Biochemist: Which surface of the target, small ribosomal subunit protein bS16 from Chloroflexota, does this nanobody cover? Here are the sequences, each numbered sequentially along its chain.

Target: MIKLRLRRTGSKKRPSYRIVVAPSTAPRDGRFLEIVGYYNPLNDPPTVSVKEARLFHWLSVGGQMTDSLKRILKYHGTIERYNLFKSGELTKEDLDVDTDKEGKVAESTETEVSEVEAPEIEMPEVELPTSG

Starting nanobody: QVQLVESGGGLVQAGGSLRLSCAASGFTLDDVHTWWYRQAPGKEREWVAAILGLIDEIWYADSVKGRFTISRDNAKNTVYLQMNSLKPEDTAVYYCNVRRIVGYRGSESYWGQGTQVTVSA

Predicted starting complex, target first:
Amino acid sequence: MIKLRLRRTGSKKRPSYRIVVAPSTAPRDGRFLEIVGYYNPLNDPPTVSVKEARLFHWLSVGGQMTDSLKRILKYHGTIERYNLFKSGELTKEDLDVDTDKEGKVAESTETEVSEVEAPEIEMPEVELPTSG
Amino acid sequence: QVQLVESGGGLVQAGGSLRLSCAASGFTLDDVHTWWYRQAPGKEREWVAAILGLIDEIWYADSVKGRFTISRDNAKNTVYLQMNSLKPEDTAVYYCNVRRIVGYRGSESYWGQGTQVTVSA
Repeated sequence: MIKLRLRRTGSKKRPSYRIVVAPSTAPRDGRFLEIVGYYNPLNDPPTVSVKEARLFHWLSVGGQMTDSLKRILKYHGTIERYNLFKSGELTKEDLDVDTDKEGKVAESTETEVSEVEAPEIEMPEVELPTSG
Repeated sequence: QVQLVESGGGLVQAGGSLRLSCAASGFTLDDVHTWWYRQAPGKEREWVAAILGLIDEIWYADSVKGRFTISRDNAKNTVYLQMNSLKPEDTAVYYCNVRRIVGYRGSESYWGQGTQVTVSA
């Protein structure tokens, strides 16, 4: 089973989080398959960054979010966008573009199954702050 | 409209205690990040405690760990900072700050007007 969860990173005085994909059997601070975003609660205002195409791929293959991640992505608007992606109102071309899509009128009502592929077993240690 | 009102500041002797309150209106404190900051004269504003409501975590700055306790009362929509074992270096204006995630294009940050805490030697 695949989990999507927060992995603490940064220093003791400036913690931040990666949004990671990991096997459910992996320790919380252990191996992960992919980084799909970042969450920086220390920033003012706080920042969230998601790689929508990668995140939606893992959700489509049965990946399960922790409660904390669900709440973050709910208020970020990502959960709603995933529902639109599942229904076909958003397509792959609509993902990972500038945030002008928050007010976009749905251009399609067709239900469409996104093709997604198997997880990779690579464990990168990449830290990407949203303000770069 | 979002408003934050701090209260509970005052003058106290070193070793004493105060409890600060931050009452919020215009939104609920459940799924937000609530911070206490302080600013001493001539210094930059610094955070001292936080409740990160989205991930259910509480953070403290090293300078206040073990002495300060942050808490939240959802029924009163209020966050507290219990300050014990106060030292003269804790003298500052204390500010409440609330941050919330509202979408891809923005997050919000709101500040109260502050409450003075003075700790005499």

Structural biologist: It covers the target's loop from P41 to P46, the helical stretch from S68 to H76, and neighboring strand residues such as Y17 and Y39. All structures and binding effects here are computational predictions, with no experimental measurements behind them. Each candidate is compared with the reference, the best design so far.

Biochemist: Does W59V+R105Q strengthen binding to the target?

Structural biologist: No, predicted binding gets weaker. In CDR2, W59 lies against the target's P15, P41 and L42, whereas valine reaches only P15. In CDR3, glutamine loses the contact R105 makes with the target's E102. The binder's D30 and G53 gain backbone hydrogen bonds to the target's R71, but its E57 loses one to Y17. Either substitution could be responsible, and neither is kept.

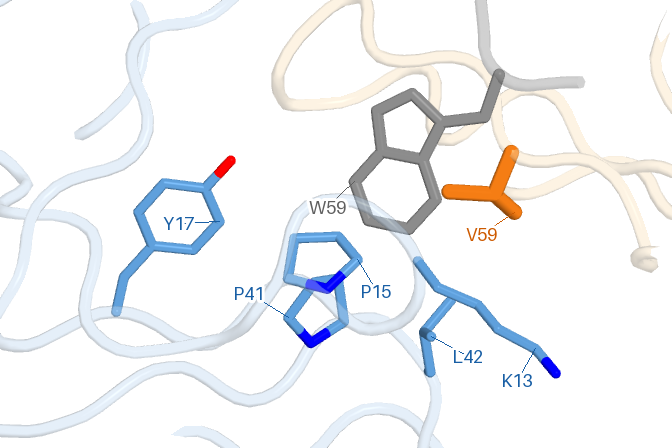
W59V is shown with the old side chain in gray, the new one in orange, and target residues including P15, P41 and L42 in blue. These views use one predicted model apiece and draw its polar contacts as dashes; a bond that most other predictions lack is treated as absent in the text.

Biochemist: If the reference acquires I101V, which direction would binding move?

Structural biologist: Sharply downward, most likely, as the candidate has no reliable predicted pose. I101 in CDR3 nestles among the target's P46, V48, Y75 and H76, bridging loop and helix. Valine is only one carbon shorter, which suggests that this hydrophobic site needs isoleucine's full reach. I101 stays.

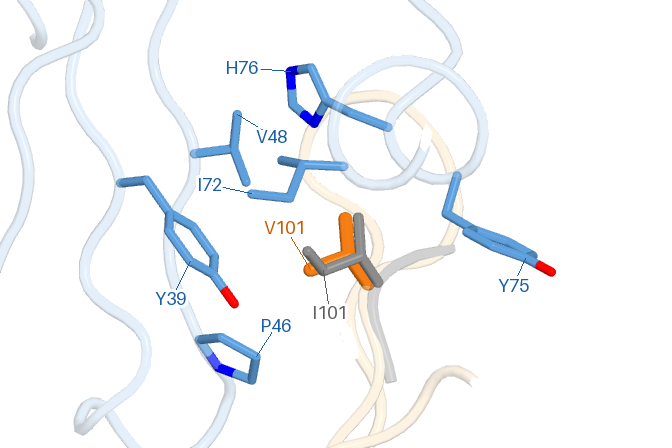
I101V is shown among the target's P46, V48, Y75 and H76.

Biochemist: Could H33W+L54T give the binder a tighter hold?

Structural biologist: No, a far looser hold is predicted, with no dependable pose. H33 in CDR1 hydrogen-bonds to the target's Y39 and rests against P41 and P46. L54 in CDR2 leans on the target's R71, I72 and Y75. Tryptophan may crowd the first site and threonine may underfill the second, but their effects cannot be separated. Both are dropped.

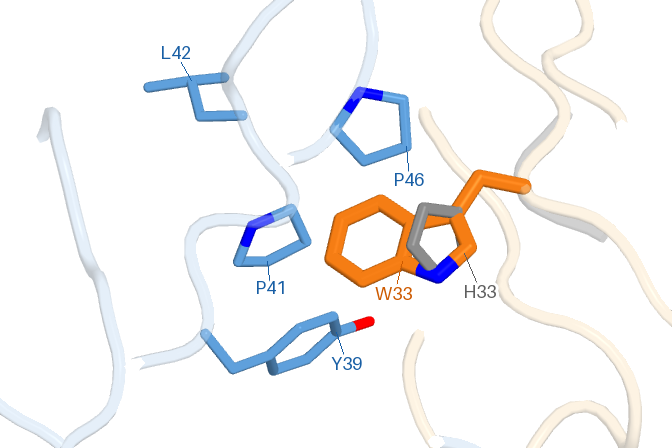
H33W is shown near the target's Y39, P41 and P46, with the candidate laid onto the reference pose.

Biochemist: Does S107I strengthen binding?

Structural biologist: No, predicted binding gets much weaker, and the binder's placement becomes uncertain. S107 in CDR3 sits against the target's P45 and P46 and hydrogen-bonds to the P46 backbone. Isoleucine's branched hydrocarbon cannot supply that bond, which may explain the loss. The serine remains.

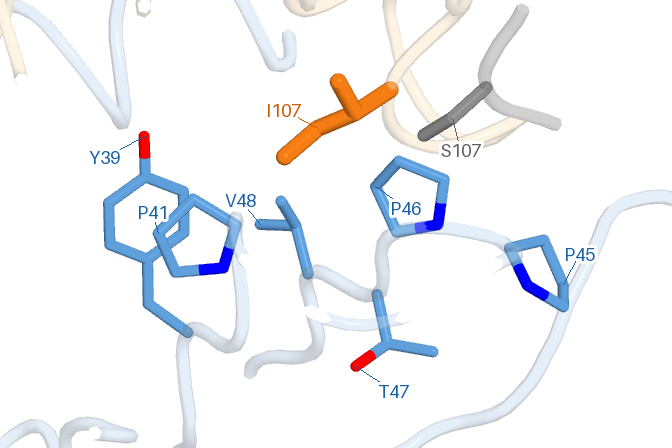
S107I is shown beside the target's P45, P46 and V48.

Biochemist: Where would binding move with H33D?

Structural biologist: Upward, according to the prediction. Aspartate keeps the hydrogen bond to the target's Y39 while giving up histidine's ring contacts. The binder's R99 gains a hydrogen bond to the target's P41 backbone, I101 reaches Y39, and S109 replaces S107 against P45, although W59 loses touch with L42. A compact hydrogen-bond acceptor may let its neighbors settle more closely. H33D enters the reference.

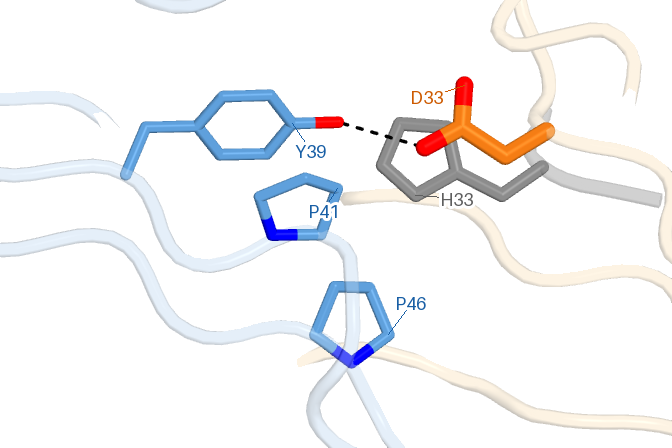
H33D is shown beside the target's Y39, P41 and P46.

Biochemist: Could G53A+R99K tighten the hold?

Structural biologist: Yes, a tighter hold is predicted. Position 53 in CDR2 only grazes the target's R71 as either residue. In CDR3, lysine still lies against the target's D44 and P46, but loses arginine's salt bridge to D44 and its hydrogen bonds to the backbone of P41, L42 and N43. Meanwhile the binder's framework joins in: W47 hydrogen-bonds to the target's K13 backbone and W111 meets D44. The binder's I101 also gains contact with P46. These gains may outweigh the lost bonds, though neither substitution can take the credit alone. The reference now carries H33D+G53A+R99K.

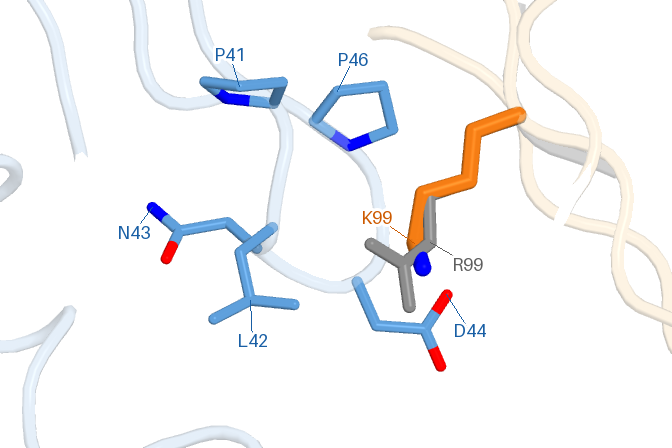
R99K is shown along the target's P41, L42, N43, D44 and P46, with the old binder laid onto the new pose.

Biochemist: Does E57Q strengthen binding?

Structural biologist: No, predicted binding stays about the same. Glutamate and glutamine at this CDR2 position both hydrogen-bond to the target's Y17, so the negative charge seems dispensable. The reference keeps E57.

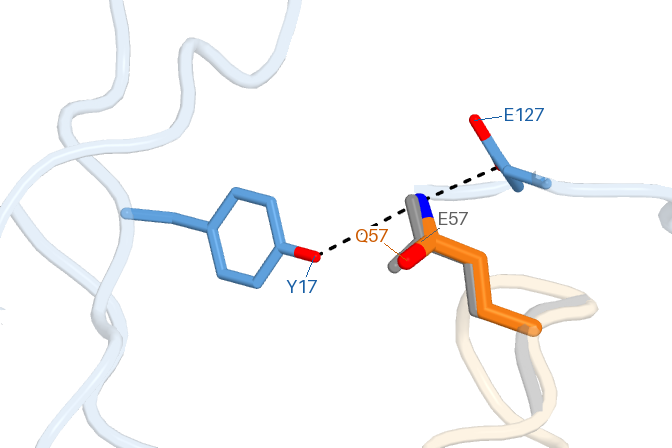
E57Q is shown near the target's Y17 and E127, with the old binder laid onto the new pose.

Biochemist: Suppose the reference acquires D33Y+K99R. Which way does binding go?

Structural biologist: Steeply downward, most likely, and no trustworthy pose emerges. The substitutions replace D33, which bonds to the target's Y39, and K99, which rests on its D44 and P46. Arginine at 99 is accommodated in earlier designs, so suspicion falls on tyrosine. As with tryptophan, a large ring at 33 may not fit, but neither is tested alone. The reference is unchanged.

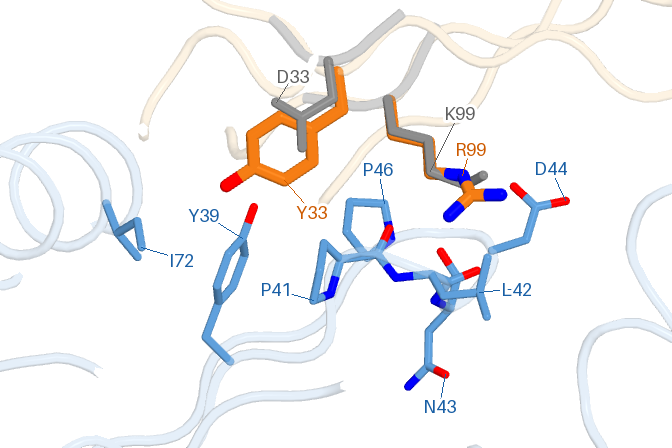
D33Y+K99R is shown near the target's Y39, P41, D44 and P46, with the candidate laid onto the reference pose.

Biochemist: Could S109G give a tighter hold?

Structural biologist: No, the modelled hold is looser. S109 in CDR3 hydrogen-bonds to the target's D44 and touches P45, while glycine hardly reaches either. The binder's G103 gains a backbone hydrogen bond with the target's Y75, but I101 loses P46. Removing the hydroxyl probably costs a useful tie to the target's loop, so S109 stays.

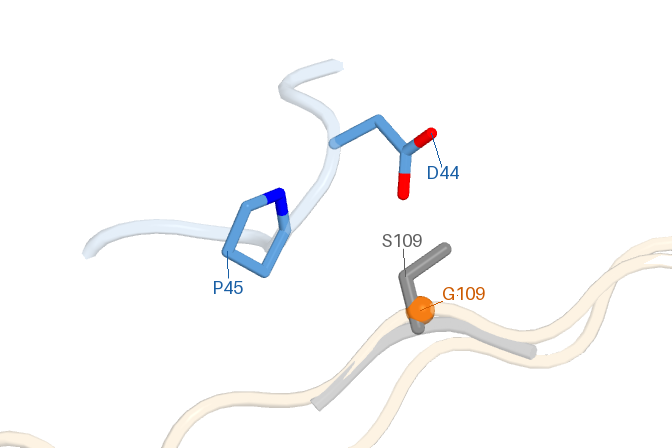
S109G is shown beside the target's D44 and P45.

Biochemist: Does S107R strengthen binding?

Structural biologist: No, predicted binding weakens. Arginine preserves the hydrogen bond to the target's P46 backbone, adds one to H76, and rests against P45 instead of P46. However, the pose shifts. CDR2 gains contacts with the target's R14, P15 and I72, while the binder's W47, W59 and I101 lose theirs with K13, Y17 and P46, respectively. A long donor apparently fits only at the cost of rearranging the interface. It is not adopted.

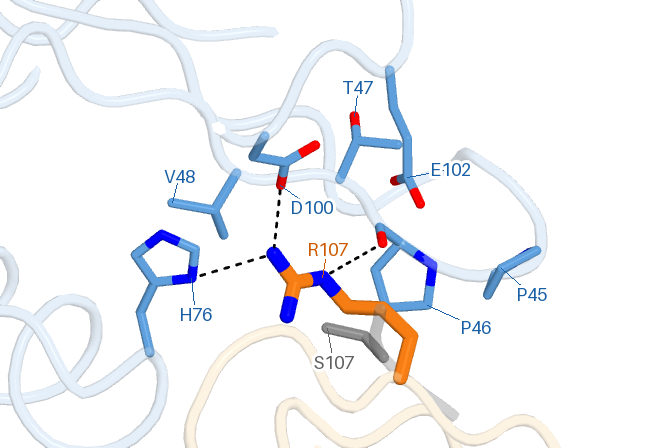
S107R is shown near the target's P45, P46 and H76.

Biochemist: Which direction would I55R+S107N move binding?

Structural biologist: Far downward, most likely, with no convincing pose predicted. I55 in CDR2 fits against the target's L6, Y17 and S68, and arginine would bring a positive charge to that largely hydrophobic spot near the target's R71. Asparagine might also fail to reproduce serine's bond to the target's P46 backbone. The blame cannot be divided, and both are left out.

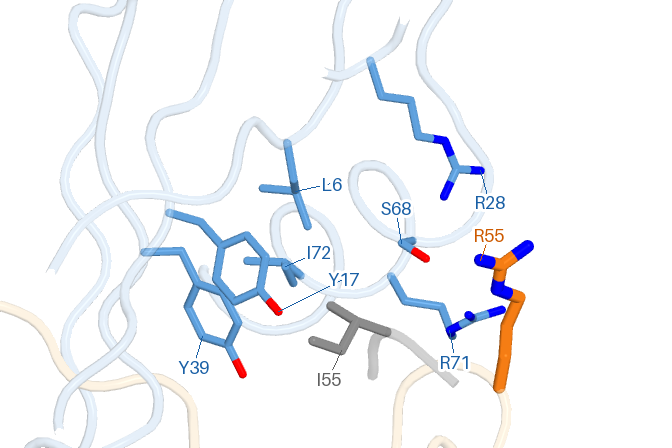
I55R is shown near the target's L6, Y17, S68 and R71, with the candidate laid onto the reference pose.

Biochemist: Could W35Y+A53G tighten the hold?

Structural biologist: No, the predicted hold stays similar. Tyrosine at 35 in CDR1 covers the target's P41 and L42 as tryptophan does, and adds a hydrogen bond to the P41 backbone. Position 53 remains marginal. The binder's L52 and I55 gain contacts, while W47, W59 and S109 lose some, so the changes may cancel. The reference retains W35 and A53.

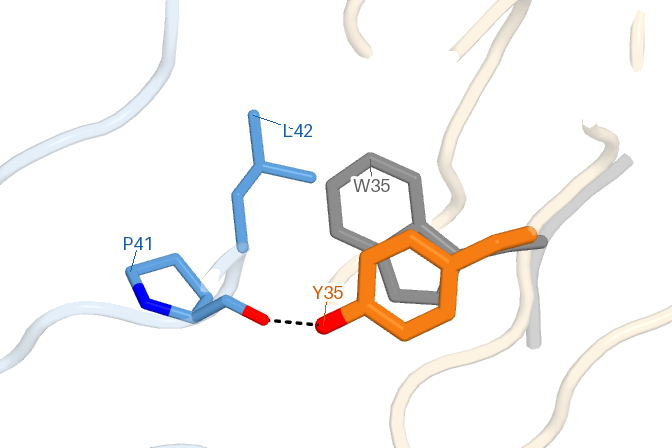
W35Y is shown against the target's P41 and L42.

Biochemist: Does R100D strengthen binding?

Structural biologist: No, predicted binding gets much weaker. Either residue at this CDR3 position only brushes the target's P46, so direct contacts do not explain it. But the neighboring I101 loses the target's Y39 and P46, and G103 loses its backbone hydrogen bond to H76. The charge reversal may disturb the shape of CDR3. R100 stays.

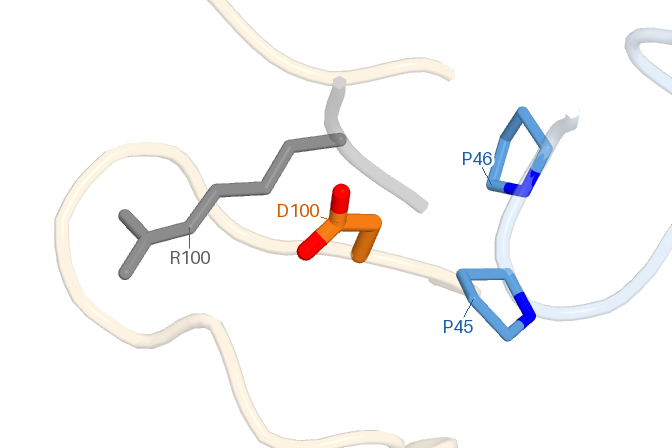
R100D is shown near the target's P45 and P46.

Biochemist: If the reference acquires A53S, where does binding go?

Structural biologist: Probably nowhere; the prediction is flat. Like alanine, serine scarcely meets the target's R71, and the binder's D62 picks up a contact with K12 to no evident benefit. This position seems to accept various small residues. A53 remains.

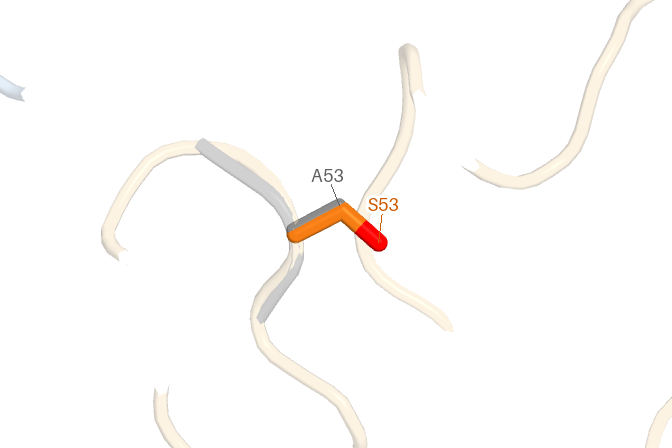
A53S is shown with no target residue close enough to be drawn.

Biochemist: Could S109N give a tighter hold?

Structural biologist: No, a looser hold is expected. Asparagine keeps the hydrogen bond to the target's D44 and the contact with P45, and also presses against D44. The binder's K99 trades its packing against D44 for a salt bridge, but W111 loses both its hydrogen bond and its packing there. The larger amide may displace the tryptophan, so S109 is retained.

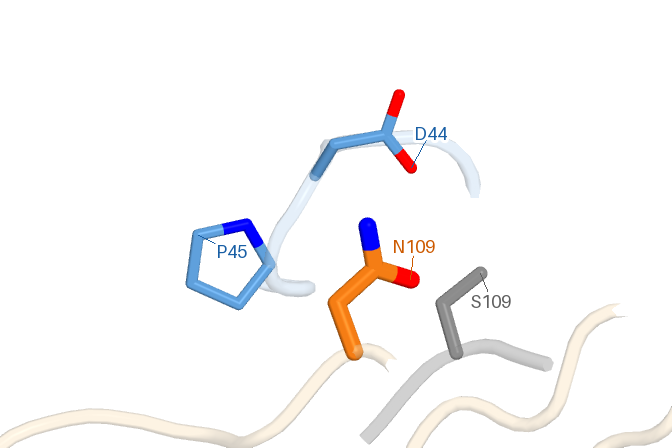
S109N is shown beside the target's D44 and P45.

Biochemist: Which design comes out best overall?

Structural biologist: The one carrying H33D+G53A+R99K. It is predicted to bind far better than the start, and its modelled interface is confident.

Final nanobody: QVQLVESGGGLVQAGGSLRLSCAASGFTLDDVDTWWYRQAPGKEREWVAAILALIDEIWYADSVKGRFTISRDNAKNTVYLQMNSLKPEDTAVYYCNVKRIVGYRGSESYWGQGTQVTVSA

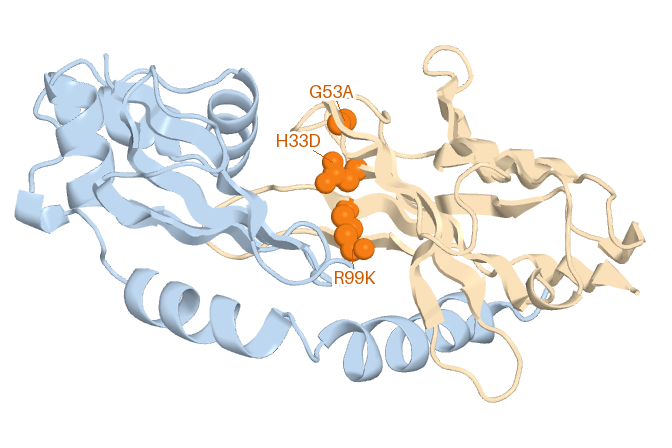
The final complex is shown with the target in pale blue, the binder in pale orange, and the side chains that differ from the start as orange spheres.

Biochemist: So what does this target want from a binder?

Structural biologist: The predictions favor isoleucine at binder position 101, spanning the target's loop and helix, with R100 beside it. They favor a compact acceptor at 33 for the target's Y39, and serines at 107 and 109 for its P46 backbone and D44. Lysine at 99 is favored with the caveat that it arrives alongside A53.

The favored design also sets hydrophobic L54, I55 and W59 against the target's helix and strands, an aromatic residue at 35 over P41 and L42, and a hydrogen-bonding residue at 57 by Y17. The binder's D31 bonds to Y75, D56 pairs with R71, and Y104 bonds to E52 and T78, though none of these is varied.

The predictions argue against shortening I101, reversing the charge at 100, enlarging either serine or removing the hydroxyl at 109, and, less certainly, against large rings at 33. An added hydrogen bond or salt bridge is no guarantee of better predicted binding when neighboring residues lose their contacts.